A phenylalanine on a loop, just after a proline, is the most distinctive residue of this site on an S1 RNA-binding domain-containing protein from Actinomycetes. The neighboring strands mix hydrophobic side chains with charged ones.

Target sequence: MTETLLSSGDEIAVTITAVKPFGMFVETAAGVPGLVRGSGADIGDVVRVGVVEFDPAARRFSATLA

Starting antibody Fv: VH: QVQLVQSGAEVKKPGSSVKVSCKASGGTISMYAISWVRQAPGQGLEWMGWIIPVLGKTNYAQKFQGRVIITADESSNTAYMELNSLKSEDTAVYYCAKYDLFKGYFGDSDDGEVEEIWGQGTMVTVSS VL: DIVLTQTPLSLPVSLGDQASISCRSSQSLLNSDGNTMLHWYLQKPGQSPKLLIYKVSNRASGVPDRFSGSGSGTDFTLKISRVEAEDLGVYFCSQVSDDLTITFGAGTKLELK

Structure prediction before any mutation:
């Protein structure tokens, strides 16, 4: 299903799954992967983020730390 | 079908600048790395830099720092590479490539199949 | 700066031969996250480069299993178990460092005897 969605501006909780020099990979409780601009969290941390963009075809999002 | 289509060949004078475009179709560039690689005639591949458009992040090879500017316009789904102060040694084919950040190429979190798409290349000739 | 040295620079073969190409780096490619970001590309005449192998030994999508990669630290090898005409071209190794800078080896031309 490509319809279960995040919208720009949503504030959600995500879990950090990887930390890279360019940003952090995350996942929602539903398993939707995302890319967060920023650093300073550790793998396994739960953080709040503001959704910037959702790609329904790839079922991925980008976000910033809340 | 995902494609990267680059702007046409250019002939430039020493000291001038060139800006090569790389337009993506069949998929967005926003959550991808768009990399620029050049190849002088008969020579090997030389990485110039990349941009991750959604993050506004760039990384440049030290050799090109200060002369290269890589940008992206998400609304037109197009990346650009501008190379300034051209010299004859800059004569080359310039390629763009799109790398999926969520796949294994950069050691990312997704173990899915790696997908990497290259543009057709743009010949830039620098001569007086 | 990480330097990748490929050997041989030219590898003449007959179709059906095994082929082996070496890539040696000036320093260990084991990154801080435990990954080794050593990749292999093939560039056929008149074409853009195409990814063959990523992270030492993983075949990219659509790459036949006659291609295999191996190695660790500073020494890496690409093998072709049985060369076919479509395999001819220039092979490049490439590395991605911890700070995500990229370098390429000089290339190995696989060509008919």
């Amino acid at each position: 299903m490509t319809e279960t969605l995040l919208s720009s501006g949503d504030e959600i909780a995500v879990t950090i799954t990887a930390v890279k020099p360019f940003g952090m990979f995350v996942e929602t409780a539903a398993g939707v992967p995302g890319l967060v601009r920023g650093s300073g969290a550790d793998i396994g941390d739960v953080v709040r983020v503001g959704v910037v963009e959702f790609d329904p075809a790839a079922r991925r999002f980008s976000a910033t730390l809340a | 079908q995902v494609q990267l289509v680059q702007s046409g060949a250019e002939v430039k004078k020493p000291g001038s600048s060139v800006k090569v475009s790389c337009k993506a179709s069949g998929g967005t560039i926003s959550m991808y790395a768009i990399s620029w690689v050049r190849q002088a005639p008969g020579q090997g591949l030389e990485w110039m830099g990349w941009i991750i458009p959604v993050l506004g992040k760039t990384n440049y090879a030290q050799k090109f720092q200060g002369r290269v500017i890589i940008t992206a316009d998400e609304s037109s789904n197009t990346a650009y590479m501008e190379l300034n102060s051209l010299k004859s040694e800059d004569t080359a084919v310039y390629y763009c490539a799109k790398y999926d950040l969520f796949k294994g190429y950069f050691g990312d979190s997704d173990d899915g199949e790696v997908e990497e798409i290259w543009g057709q290349g743009t010949m830039v000739t620098v001569s007086s | 700066d990480i330097v990748l040295t490929q050997t041989p620079l030219s590898l003449p073969v007959s179709l059906g031969d095994q082929a082996s190409i070496s890539c040696r780096s000036s320093q260990s490619l084991l990154n801080s996250d435990g990954n080794t970001m050593l990749h292999w590309y093939l560039q056929k005449p008149g074409q853009s480069p195409k990814l063959l192998i990523y992270k030492v030994s993983n075949r990219a999508s659509g790459v036949p299993d006659r291609f295999s990669g191996s190695g660790s630290g500073t020494d890496f090898t690409l093998k072709i178990s049985r060369v076919e005409a479509e395999d001819l071209g220039v092979y490049f190794c490439s590395q991605v460092s911890d700070d995500l800078t990229i370098t390429f080896g000089a290339g190995t031309k696989l060509e008919l005897k």

Numbering is sequential along each chain; antibody residues are marked heavy or light, and unmarked residues are the target's. All structures and binding effects here were computed, and none was measured.

At the start, heavy I52, L55 and L101 and light L100 surrounded F22, while heavy F102 lay against F25, P33, G34, L35 and R60. Heavy M31 stretched across E53, R60, F61 and S62. Salt bridges joined heavy D100 to R60 and light D33 to K20. This design served as the current lead.

Heavy L101K + heavy F102L + light D33Q was predicted to bind much more weakly. In CDR-H3, the lysine lost the leucine's contact with F22, and the smaller residue at heavy 102 reached only F22 and F25. The neutral glutamine in CDR-L1 gave up the K20 salt bridge, and the pose shifted. Any of these losses could have contributed.

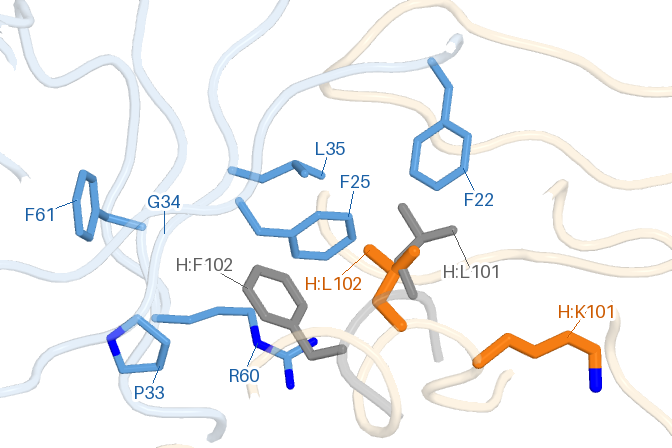
Heavy F102L and L101K near F22, F25, L35 and R60, with old side chains gray, new ones orange and target residues blue. Each close-up shows one of several predicted models, with close polar atoms joined by dashes; a bond that most other predictions lack is treated as absent in the text.

Heavy D100W was expected to reduce affinity. Tryptophan rested against R60 where aspartate had formed a salt bridge, and heavy L101 came away from F22. An aromatic ring can pair with arginine, but here it seemed a poor replacement for a negative charge.

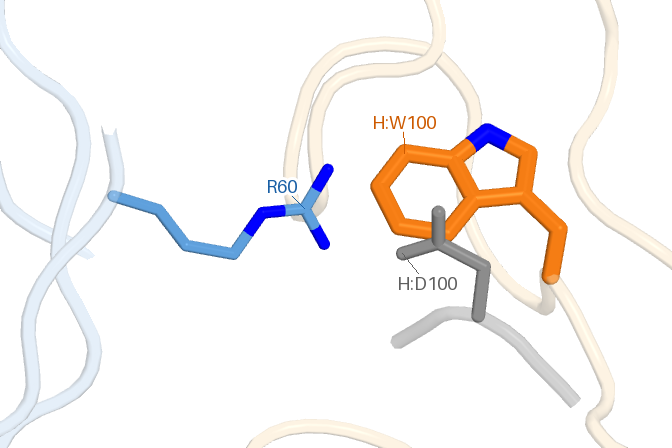
Heavy D100W beside R60.

Heavy S30R + heavy G107T + light L100V left predicted affinity about the same. The CDR-H1 arginine replaced a hydrogen bond to E53 with a salt bridge, threonine reached F25, and valine kept the leucine's contacts with P21 and F22. The added contacts brought no net benefit, and the current lead stayed.

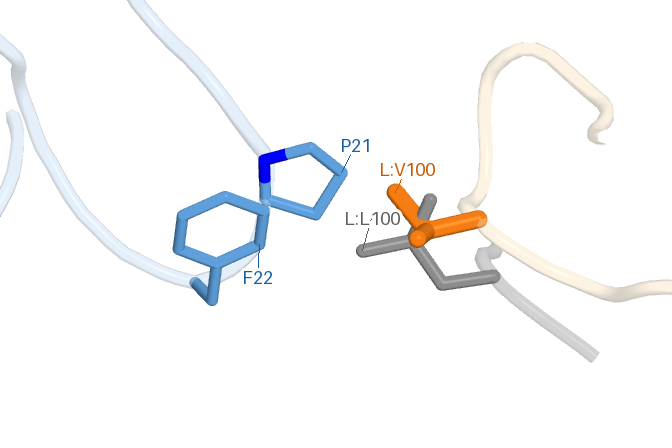
Light L100V beside P21 and F22.

Heavy I52K + heavy S109P + light L100F was expected to reduce affinity sharply. The candidate could not be placed reliably on the target, so its contacts were unknown. Heavy S109 had made no lasting contact, but the other substitutions brought charge and bulk to positions touching F22, plausibly spoiling that fit.

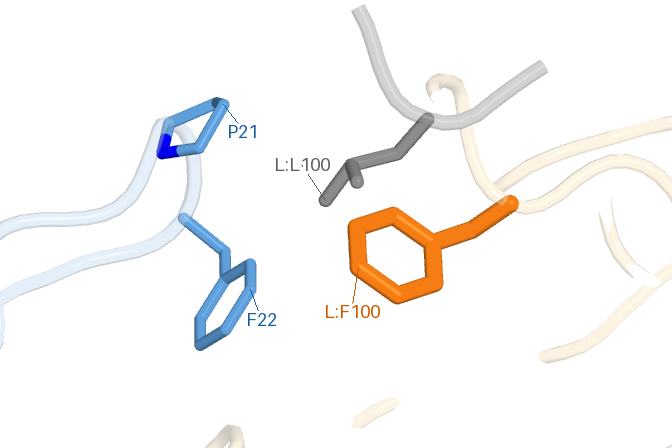
Light L100F with P21 and F22.

For heavy Y32W + heavy I52G + heavy L101R, predicted binding was also far weaker, again without a trustworthy pose. Heavy Y32 had only grazed R60. Glycine removed one hydrophobic neighbor of F22 and arginine made another charged, a likely cause that this combination could not establish.

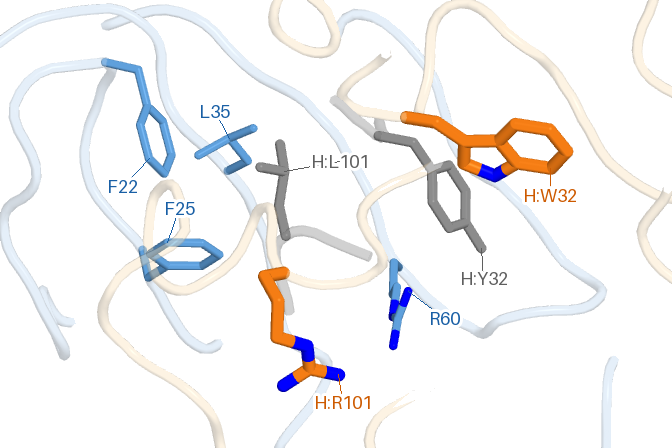
Heavy L101R and Y32W, overlaid on the earlier design's pose, with F22, F25, L35 and R60.

Heavy T28S + heavy L55F + heavy F102D was predicted to bind more weakly. Serine, like threonine, only brushed E53 and D55. The CDR-H2 phenylalanine added G23 and F25 to the leucine's contacts with F22, L35 and R37, but aspartate at heavy 102 found no stable partner and the pose moved. Losing the ring on that largely nonpolar patch may have outweighed the extra packing.

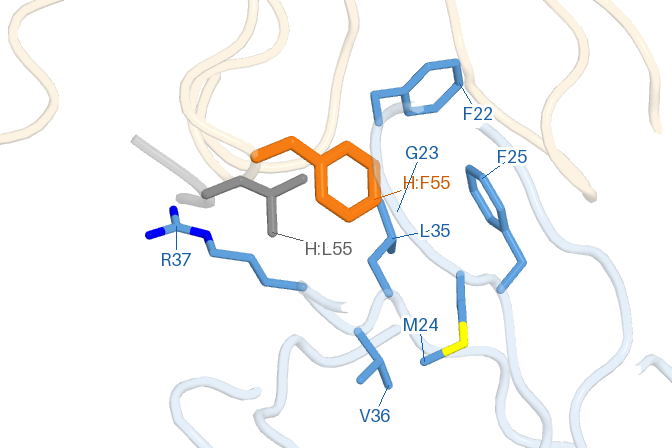
Heavy L55F among F22, G23, F25, L35 and R37.

Heavy M31S + heavy F102S + light L100V was expected to reduce affinity greatly. Both serines hydrogen-bonded to R60, the one at heavy 31 through backbone, but the broad packing of methionine and phenylalanine vanished, as did the bond from heavy S30 to E53. Valine again held P21 and F22, which pointed toward the serines as the likelier cause.

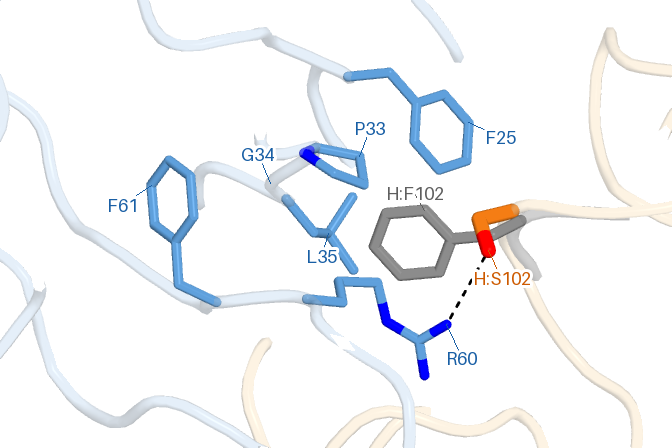
Heavy F102S near F25, P33, G34, L35 and R60.

With heavy D100I, the candidate was predicted to bind more weakly. Isoleucine made no persistent target contact, and heavy L101 again left F22. Together with the tryptophan result, this suggested that aspartate both paired with R60 and helped position its CDR-H3 neighbor.

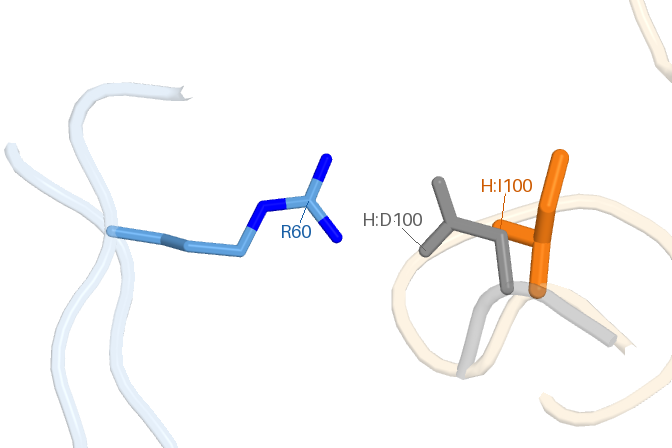
Heavy D100I near R60.

Heavy V54T was expected to enhance affinity, and it became the current lead. Threonine, close to valine in shape, kept the CDR-H2 packing against S62 and added a hydrogen bond to it, probably a better match for a polar partner. Elsewhere, heavy F106 gained contact with F25, while light L100 lost P21.

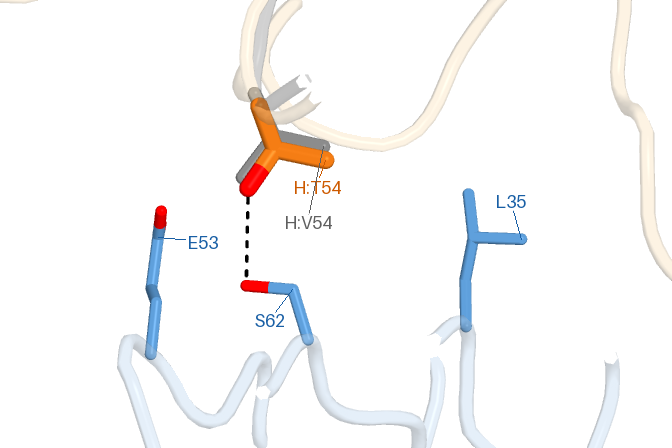
Heavy V54T with S62, E53 and L35.

Heavy I52R, made on this new background, was predicted to bind much more weakly and gave no dependable pose. Isoleucine had sat against F22, and this time the substitution stood alone. Lysine and glycine had accompanied similar outcomes, so the position appeared to need a compact hydrophobic side chain.

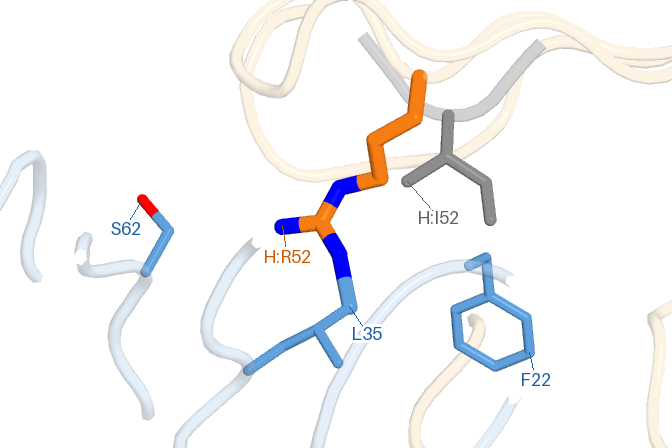
Heavy I52R near F22, L35 and S62.

Heavy T28I + heavy S30F + heavy L55I was expected to reduce affinity substantially. The faint contacts of heavy 28 disappeared, and phenylalanine hardly reached E53, to which serine had hydrogen-bonded. Isoleucine at heavy 55 retained F22, L35 and R37 and added a backbone hydrogen bond with R37. Nonpolar groups beside an acidic patch may have been unfavorable, though the contacts did not fully explain so large a drop.

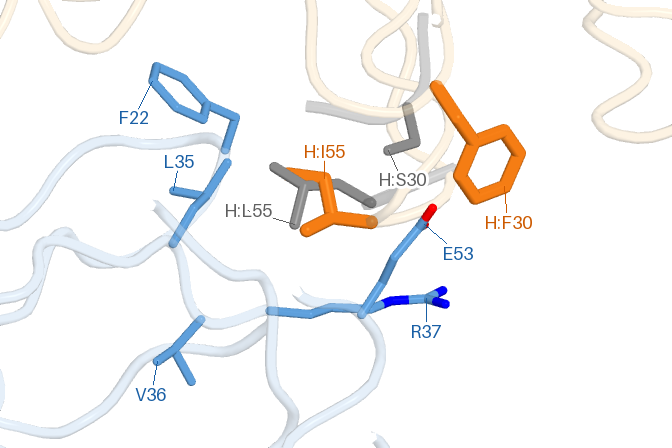
Heavy L55I and S30F with F22, L35, R37 and E53.

Heavy F102N + heavy Y105P + heavy F106L was predicted to bind more weakly. Asparagine kept only F25 from the old ring's patch, proline lost the tyrosine's contacts with A18, K20 and F25, and leucine fell away from F25. A new salt bridge from heavy D108 to K20 apparently could not make up for stripping these aromatics from CDR-H3.

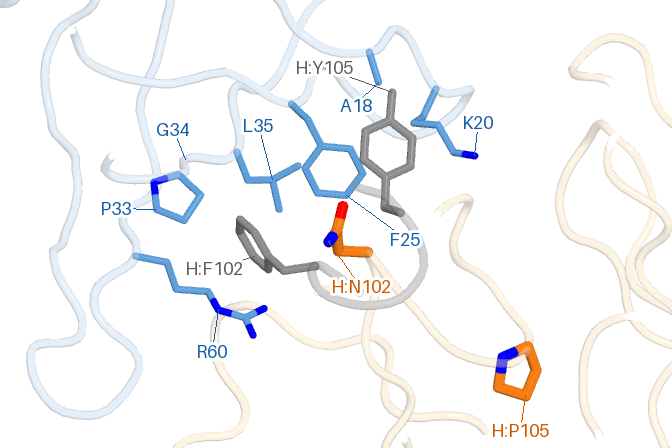
Heavy F102N and Y105P near A18, K20, F25, L35 and R60.

Heavy S30H left expected affinity essentially unchanged and was not kept. Histidine preserved the hydrogen bond to E53 and added some packing there. Heavy K57 gained a bond to the F22 backbone, while heavy F106 lost F25. The position seemed to tolerate different hydrogen-bond donors.

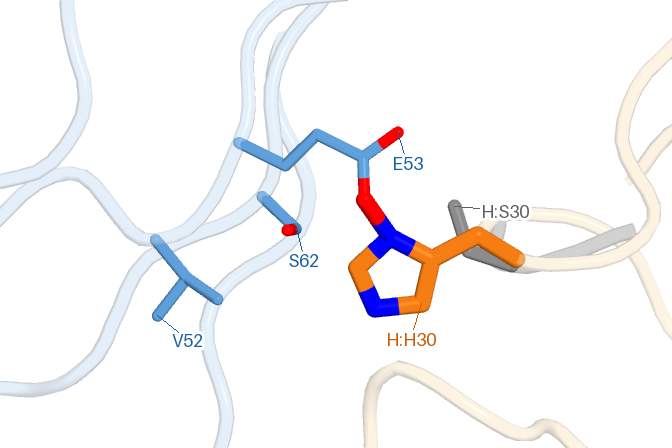
Heavy S30H with V52, E53 and S62.

Heavy L101F was expected to reduce affinity. The ring settled against F25 and L35, which leucine had only skimmed in the current lead. The contacts did not explain the result, although a larger side chain might have strained the loop beside heavy F102.

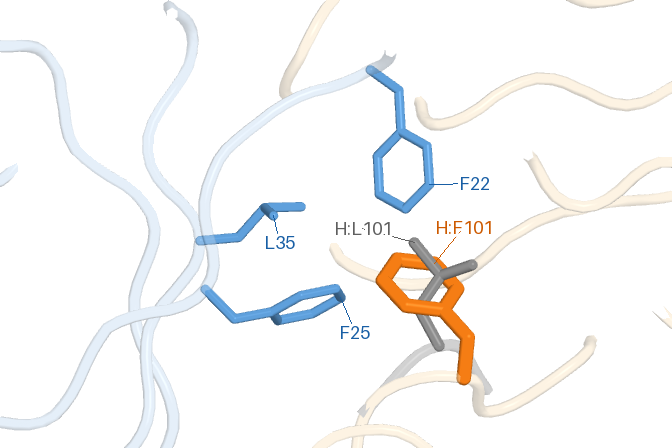
Heavy L101F with F22, F25 and L35.

Heavy G107P + heavy D108G + heavy G112E was predicted to bind more tightly and was carried forward as the current lead. None of the original CDR-H3 residues had held a steady contact, and of the new ones only proline came lightly against T17 and A18. Light D98 gained packing on P21. An altered loop shape or stiffness was a possible explanation, but no single substitution could take the credit.

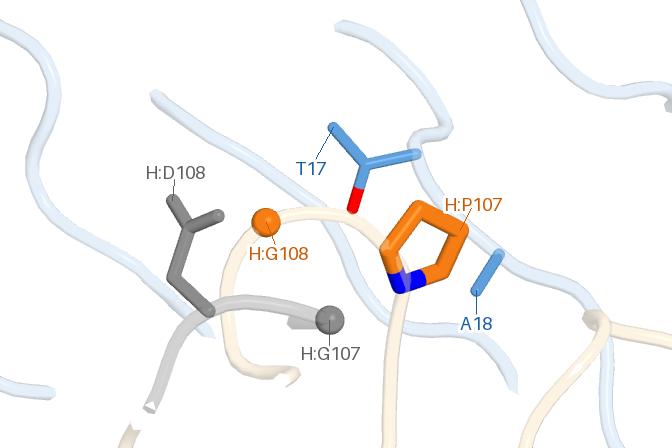
Heavy G107P and D108G near T17 and A18.

Heavy T54S + heavy L101F + light D98G was predicted to bind far more weakly. Serine lost the threonine's hydrogen bond and most of its contact with S62, so a hydroxyl alone seemed insufficient. Glycine in CDR-L3 surrendered a salt bridge to K20 and the packing on P21. Phenylalanine added F25 and L35 to the contact with F22, but had already been unfavorable on its own.

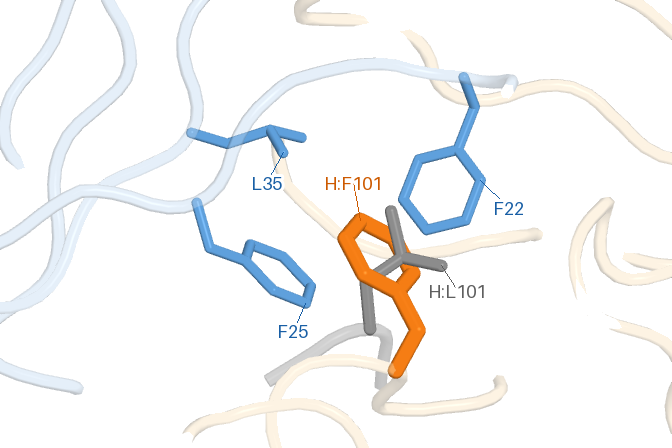
Heavy L101F against F22, F25 and L35.

The best design overall carried heavy V54T + heavy G107P + heavy D108G + heavy G112E. It was predicted to bind more tightly than the start, with a confidently modelled interface.

Final sequence: VH: QVQLVQSGAEVKKPGSSVKVSCKASGGTISMYAISWVRQAPGQGLEWMGWIIPTLGKTNYAQKFQGRVIITADESSNTAYMELNSLKSEDTAVYYCAKYDLFKGYFPGSDDEEVEEIWGQGTMVTVSS VL: DIVLTQTPLSLPVSLGDQASISCRSSQSLLNSDGNTMLHWYLQKPGQSPKLLIYKVSNRASGVPDRFSGSGSGTDFTLKISRVEAEDLGVYFCSQVSDDLTITFGAGTKLELK

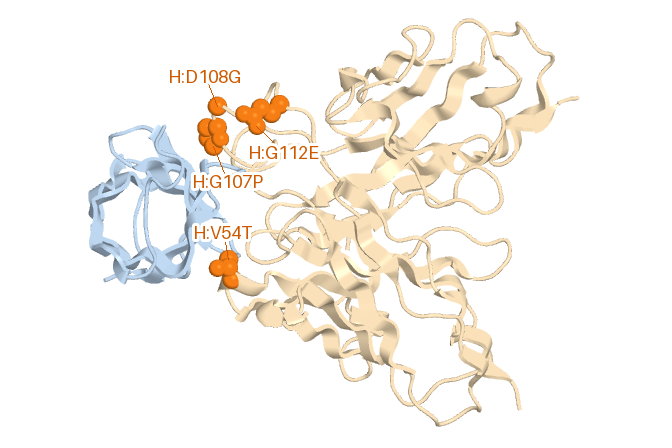
The final complex, with the target pale blue, the antibody pale orange and side chains that differ from the start as orange spheres.

For this target, the predictions favored a hydrophobic enclosure for F22, built from heavy W50, I52, L55 and L101 and light L100, with the clearest evidence for isoleucine at heavy 52 and leucine at heavy 101. They also favored aromatics around F25, notably heavy F102 alongside Y105 and F106, and the long side chain of heavy M31 across the strands, though these were changed only in combinations.

At the polar edges, the preferred pattern was aspartate at heavy 100 for R60, threonine at heavy 54 for S62, and a hydrogen-bond donor at heavy 30 for E53. Less directly, the results supported acidic light D33 and D98 facing K20, and the combined CDR-H3 change at heavy 107, 108 and 112. The predictions argued against adding positive charge at heavy 52 or 101, putting small or polar residues at heavy 102, removing the salt bridges, and adding bulk merely to touch more of the target.